Antibody variants against a cyanobacterial Tox-PL-2 domain-containing protein

A helical arginine, met by both antibody chains, was the most distinctive residue of this site on a Tox-PL-2 domain-containing protein from Cyanobacteriota. All structures and binding effects described here came from computational prediction, not from experiments.

Target sequence: MIPISIEQIYKLKEIIAKYKNLECVECAQAIQDYLVSQRISGKRLKLYTGSGIGRDSYIYDESVSGDAISINGRHQGIMIIIDGVEMIFDNHHPDGVTRNQWLANLLFYNKLYNGQQFQITEEAF

Starting antibody Fv: VH: QVQLVQSGAEVKKPGASVKVSCKASGYTFTSYAINWVRQAPGQGLEWMGEIYPLDGYTYYDEKFQGRVTMTRDTSISTAYMELSRLRSDDTAVYYCARTEGRLEPSLAYWGQGTTVTVSS VL: DIQMTQSPSFLSASVGDRVTITCRASQSVNNFLAWYQQKPEKAPKRLIYKASNLASGVPSRFSGSGSGTEFTLTISSLQPEDFATYYCQQGYSNSLTFGQGTKLEIK

Predicted complex (target, then binder):
């Protein structure tokens, strides 16, 4: 396990800055490719609301004003451990956010309305 | 200040179509759904459908399926509702309305209404 | 389709009265219920959302309660400006249906 350096975190910010809203898959892939090139371990987190249509296809990030960050019910981020903390990086979080806060800020209709949670797939690299 | 400004009154004959516009200002147009609601003279409110301007996704009430088309032009922050094959019982005031929040479906902001009269 | 039924359809009351309007859903809508006030020749104005949350700028004499299939709108002390038609609306399903309305008149 190789810990990430401050300079490598800075490079992640530069990588993430190239991606726009609705480009979470491309952004996650770019983050993962960089980390693999640096021999840094992590996980790719894939979120699914359970529906790719209707109101639950829209995911909102409460920490990000404006548009839905997903329109197909799916979102991805890259998790790495920094100083013992699970930190998530995605196309809206170039500085990272804790895993718990990331999941708490990501909302869809049935999560709020019926207590439904994301389906989560984790892929180590 | 959120504002929704609708196009002016229309008089149509049966069998024609009408297209009502709703120009939004004071907020990010693509972030909130736009709903269309009508009200016939002396009658209650009737929900017609919604559009999500970010990708143009629409959902229509069953009674309007096949006759209603909702569109938007994000470059001018404007939503449209077109109702075809008009009948005399389509005479109503047509409202556009925006939801309270990105996840709250209640209708916080309303246009002034557009009167559509269908008569021979 | 979720049908919304208001009662009464018509209500006569005096200034200062406590007024209660009921809305029943044909199936559960949890707490996704809104109340609107509409005066003649005006667009509706939202009063209550999520069953009990008072909308910004709405006087505190208005309150909402209920969940599931039964909801009430209460005006604790009726004022002259409260003569209007009131509508409930469910926000649970994909079709956002309204109740038929309750017309409130001065006695």
């Amino acid at each position: 396990m190789i810990p990430i350096s401050i300079e490598q975190i800075y490079k992640l910010k530069e990588i993430i800055a190239k991606y726009k809203n609705l480009e979470c898959v491309e952004c996650a892939q770019a983050i993962q490719d960089y980390l693999v090139s640096q021999r840094i371990s992590g996980k790719r987190l894939k979120l699914y609301t359970g529906s790719g249509i209707g109101r639950d296809s829209y995911i909102y990030d409460e920490s990000v004003s404006g548009d839905a960050i997903s329109i197909n019910g799916r979102h991805q981020g890259i998790m790495i451990i920094i100083d013992g903390v699970e930190m998530i990086f995605d196309n809206h979080h170039p500085d990272g956010v804790t895993r718990n806060q990331w999941l708490a800020n990501l909302l869809f209709y049935n999560k709020l309305y019926n207590g439904q949670q994301f389906q989560i797939t984790e892929e180590a690299f | 200040q959120v504002q929704l400004v609708q196009s002016g009154a229309e008089v149509k004959k049966p069998g024609a179509s009408v297209k009502v516009s709703c120009k939004a200002s004071g907020y990010t147009f693509t972030s909130y759904a736009i709903n269309w609601v009508r009200q016939a003279p002396g009658q209650g409110l009737e929900w017609m459908g919604e559009i999500y301007p970010l990708d143009g996704y629409t959902y229509y009430d069953e009674k309007f399926q096949g006759r209603v088309t909702m569109t938007r032009d994000t470059s001018i922050s404007t939503a449209y509702m077109e109702l075809s094959r008009l009948r005399s019982d389509d005479t109503a005031v047509y409202y556009c309305a925006r939801t309270e929040g990105r996840l709250e479906p209640s209708l916080a902001y309303w246009g002034q209404g557009t009167t559509v009269t269908v008569s021979s | 389709d979720i049908q919304m039924t208001q009662s009464p359809s018509f209500l006569s009351a005096s200034v200062g009265d406590r007024v209660t309007i009921t809305c029943r859903a044909s199936q559960s809508v949890n707490n996704f219920l809104a109340w609107y006030q509409q005066k003649p020749e005006k667009a509706p104005k939202r009063l209550i959302y999520k069953a009990s949350n008072l909308a910004s700028g709405v006087p505190s004499r208005f309150s909402g309660s209920g969940s599931g299939t039964e909801f009430t709108l209460t005006i604790s002390s009726l004022q002259p400006e409260d003569f209007a038609t009131y509508y409930c609306q469910q926000g649970y399903s994909n079709s956002l249906t309204f109740g038929q309305g309750t017309k409130l008149e001065i006695k």

Numbering runs sequentially along each chain rather than by an antibody scheme, and binder residues are marked VH or VL. At the start, that arginine, target R55, formed a salt bridge with VH E50 and hydrogen bonds with the CDR-L3 backbone. CDR-H1 met target G66 and D67, CDR-H2 gathered around target Y58, and VH L103 in CDR-H3 lay against a hydrophobic patch.

1. VL G91Y ranked better than the start and became the running best. This CDR-L3 position hydrogen-bonded through its backbone to target R55 and Y109 both before and after, so the contacts did not explain the gain. Replacing a flexible glycine may have steadied the loop.

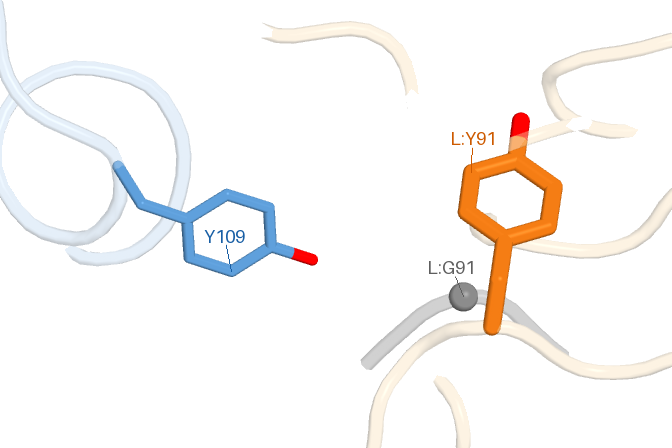
VL G91Y beside target Y109, with the old residue in gray, the new side chain in orange and the target in blue. Here and below, any dashes link polar atoms that lie close in one sampled model; a bond that most other predictions lack is treated as absent in the text.

2. VH L54S ranked far worse and was dropped. The CDR-H2 leucine had rested against target D67, A68 and I71, whereas the serine variant could not be placed reliably on the target. A small polar side chain probably could not cover this partly nonpolar surface.

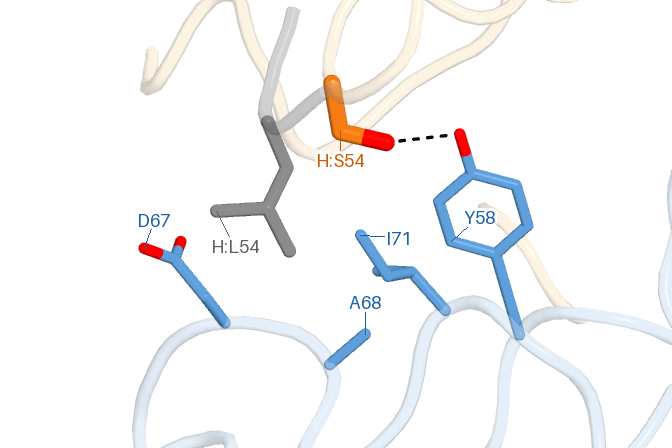
VH L54S with target Y58, D67, A68 and I71.

3. VH T30H/L54I was a far poorer predicted binder and was discarded. VH T30 in CDR-H1 had hydrogen-bonded to target D67, which VH L54 also touched, and no dependable complex emerged once both were replaced. Isoleucine is hydrophobic like leucine but branches closer to the backbone, so shape may have mattered, although the histidine could equally have been responsible.

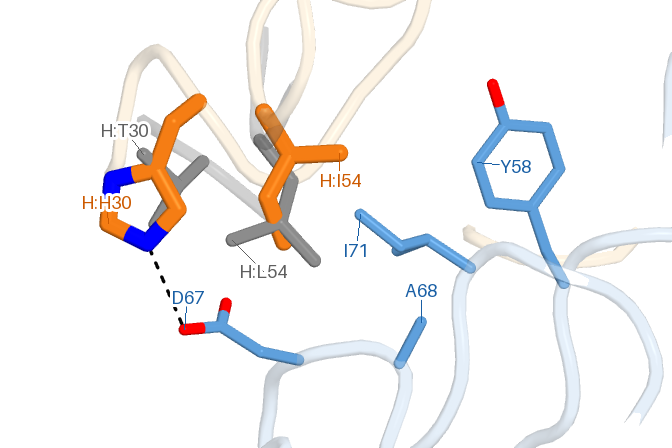
VH T30H/L54I with target Y58, D67, A68 and I71.

4. VL Y92H ranked about level with the running best and was not kept. The CDR-L3 tyrosine had only grazed target R55, Y109 and N114, and histidine grazed the latter two. Elsewhere, VH Y57 gained contact with target Y58 and VH R102 bonded to the backbone of target D61, while VL K50 left target Y113. Neither ring at VL 92 appeared to contribute much.

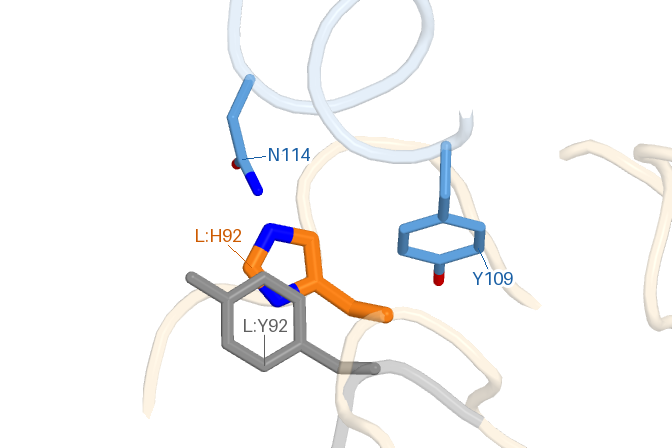
VL Y92H with target Y109 and N114.

5. VL F32L gave a better predicted binder and was carried forward. Both side chains at this CDR-L1 position leaned against target Y113. Leucine may have fitted that tyrosine more comfortably than a rigid phenyl ring, but the unchanged contact left the reason open.

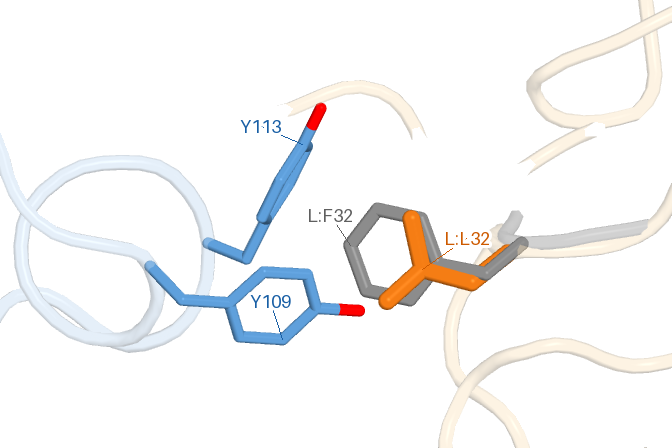
VL F32L with target Y109 and Y113.

6. VL N53T left the ranking essentially unchanged and was not adopted. Neither residue at this CDR-L2 position made lasting contact with the target, which probably explains the indifference.

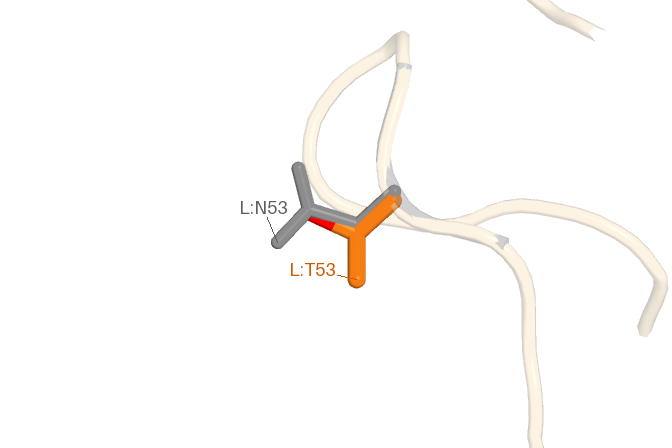
VL N53T, with no target residue near enough to be drawn.

7. VH Y52S/R102D ranked far worse and was rejected. VH Y52 in CDR-H2 had lain against target Y58, while VH R102 in CDR-H3 had touched target Y60 and hydrogen-bonded to the backbone of target V64 and G66. The variant had no trustworthy modelled placement. Aspartate lacks arginine's reach and hydrogen-bond donors, and target D61, E62 and D67 might repel it, but its effect could not be separated from the loss of the aromatic ring.

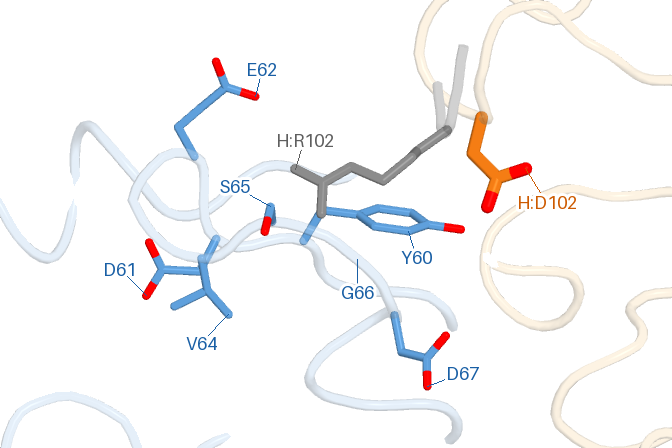
VH R102D, with the variant laid onto the earlier design's pose, beside target Y60, D61, E62 and V64 through D67.

8. VH Y52L/VL S93E was a much poorer predicted binder, and the running best stood. Leucine still touched target Y58, but the glutamate in CDR-L3 only brushed target R55, where serine had made a backbone hydrogen bond. VL Y92 also lost its backbone bond to that arginine, although VH E50 gained a salt bridge with it. Either the disturbed loop or the missing ring may have been costly.

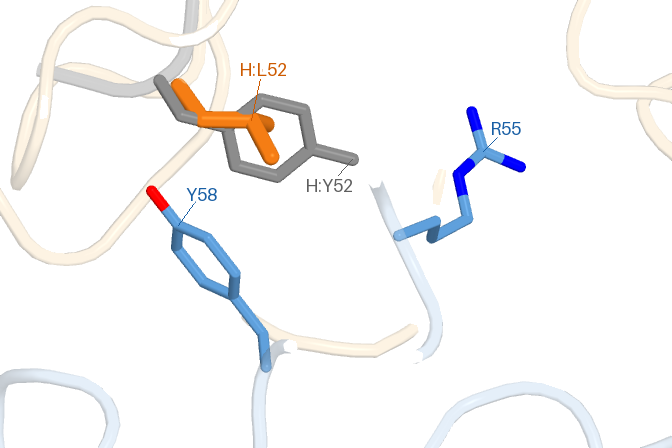
VH Y52L with target R55 and Y58.

9. With VH S31K, the design ranked far worse and was set aside. The CDR-H1 serine had hydrogen-bonded to the backbone of target G66 and D67 and to the D67 side chain, whereas lysine merely rested on G66. VH L54 also lost target A68, and VH R102 lost its bond to target V64. A positive charge near an aspartate can look attractive, but this loop seemed to need a short hydrogen-bonding group.

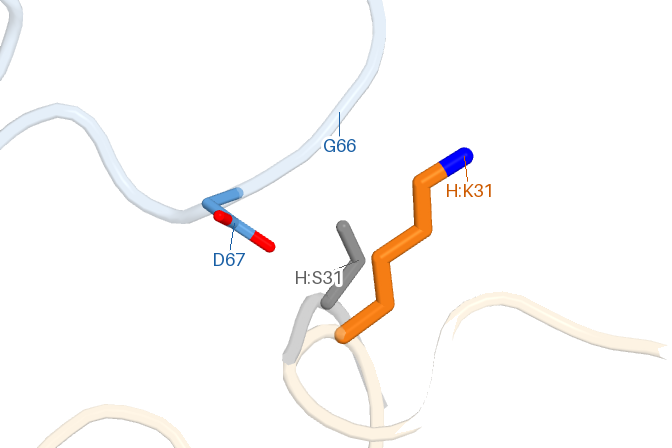
VH S31K with target G66 and D67.

10. VL S93N/N94Q made no appreciable difference to the ranking and was not retained. VL N93 preserved the backbone hydrogen bond to target R55, while VL Q94 lay against the arginine instead of hydrogen-bonding to it. VL Y91 gained a backbone bond to the same arginine, and VH Y57 gained contact with target Y58. These exchanges may have roughly cancelled.

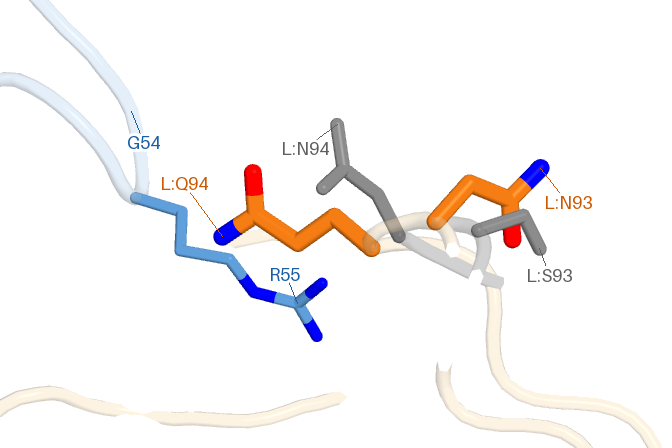
VL S93N/N94Q with target G54 and R55.

11. VL S93R/N94E ranked better, and both substitutions entered the running best. VL R93 gave up the backbone bond to target R55 and scarcely reached it, but VL E94 replaced asparagine's hydrogen bond with close packing and a salt bridge to that arginine. The backbones of VL Y91 and Y92 gained bonds to target R55 and Y109, respectively. Charge pairing was a plausible cause, though no round tested VL N94E alone.

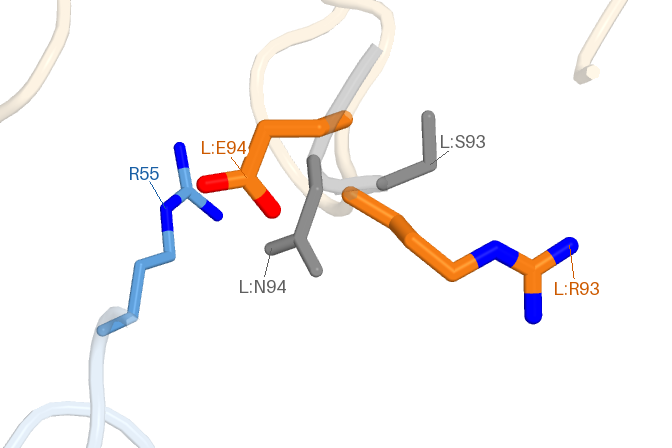
VL S93R/N94E with target R55.

12. VH L54T produced a far poorer predicted binder and went no further. Threonine kept the contact with target I71 but lost those with target D67 and A68. Together with round 2, this suggested that the position needed leucine's reach and nonpolar bulk.

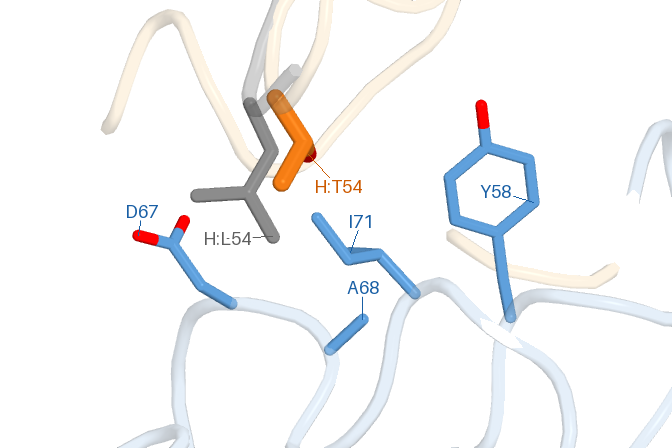
VH L54T with target Y58, D67, A68 and I71.

13. VH T30R/L54G ranked far worse and was dropped. Threonine had bonded to target D67 and leucine had covered target D67, A68 and I71, but without them the prediction settled on no convincing arrangement. Removing the leucine side chain could have sufficed, given rounds 2 and 12, so the arginine's share remained unknown.

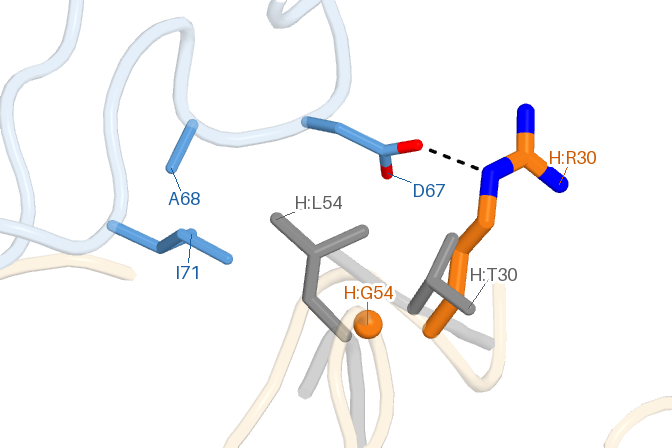
VH T30R/L54G with target D67, A68 and I71.

14. VH T30Y was a far poorer predicted binder and was not kept. Tyrosine still hydrogen-bonded to target D67 and also pressed against it, but neighbouring VH S31 lost its hold on target G66 and a backbone bond to D67. New contacts from VH R102 to target G66, VL N30 to target Y113 and VL L32 to target Y109 did not compensate. The bulky ring probably displaced the serine, a reading also compatible with the larger residues of rounds 3 and 13.

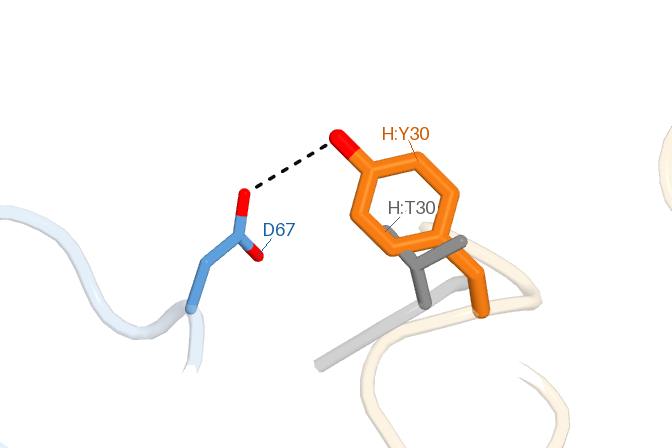
VH T30Y with target D67.

15. VH A108G ranked about the same, so alanine stayed. This CDR-H3 position had no persistent target contact in either form, and its methyl group appeared dispensable.

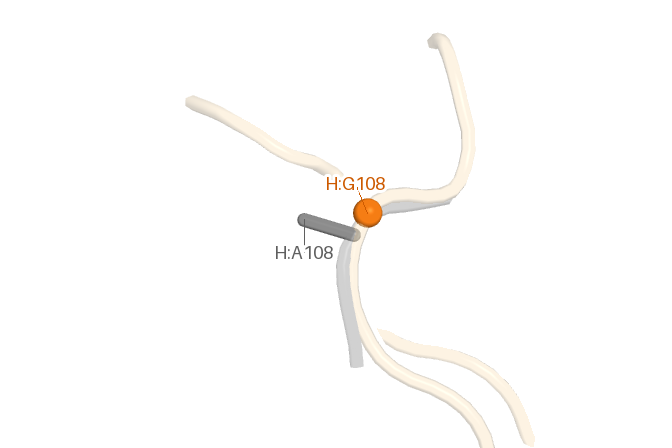
VH A108G, with no target residue within drawing distance.

16. VH Y57G/VL L32V ranked worse and was rejected. The CDR-H2 tyrosine had covered target I53 and G54, whereas glycine only skimmed target Y58. Valine maintained leucine's contact with target Y113. Target R55 lost its packing and salt bridge with VL E94 and its bond to the VL Y92 backbone, pairing with VH E50 instead. VH Y59 reached target G54, and VL N30 bonded to the backbone of target Y113. The lost ring and the rearrangement around the arginine may have mattered, but neither substitution was tested alone.

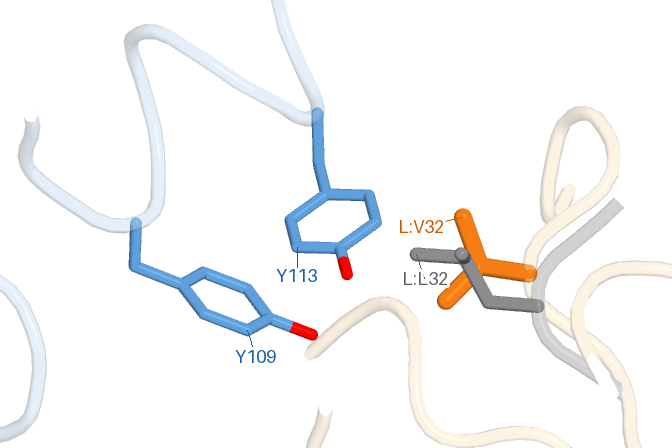
VL L32V with target Y109 and Y113.

The overall best was the design from round 11, which carried VL F32L/G91Y/S93R/N94E and an unchanged VH. It ranked far better than the start, and its interface was predicted with confidence.

Final sequence: VH: QVQLVQSGAEVKKPGASVKVSCKASGYTFTSYAINWVRQAPGQGLEWMGEIYPLDGYTYYDEKFQGRVTMTRDTSISTAYMELSRLRSDDTAVYYCARTEGRLEPSLAYWGQGTTVTVSS VL: DIQMTQSPSFLSASVGDRVTITCRASQSVNNLLAWYQQKPEKAPKRLIYKASNLASGVPSRFSGSGSGTEFTLTISSLQPEDFATYYCQQYYRESLTFGQGTKLEIK

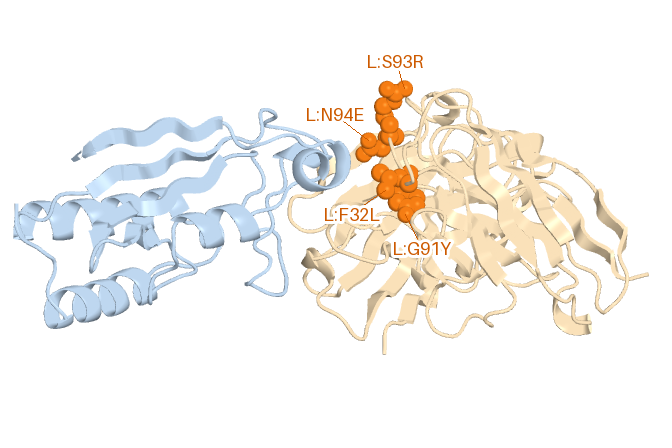
The whole final complex, with the target in pale blue, the binder in pale orange and side chains that differ from the start as orange spheres.

Against the target loop at G66 and D67, the predictions favored small hydroxyl side chains at VH 30 and 31, with leucine at VH 54 spanning target D67, A68 and I71. The preferred design also kept tyrosines at VH 52 and 57 and arginine at VH 102, although these were changed only alongside other substitutions. VH D55 bonded to target Y58, and VH L103 covered target Y60, L107, F108, Y109 and L112, but neither was varied.

On the other chain, the predictions favored leucine over phenylalanine at VL 32 against target Y113, tyrosine over glycine at VL 91, and the VL R93/E94 pair, whose glutamate met target R55. They argued against bulky residues at VH 30 or 31, shorter polar residues at VH 54, and trading a close hydrogen-bond network for a charge that merely looked complementary.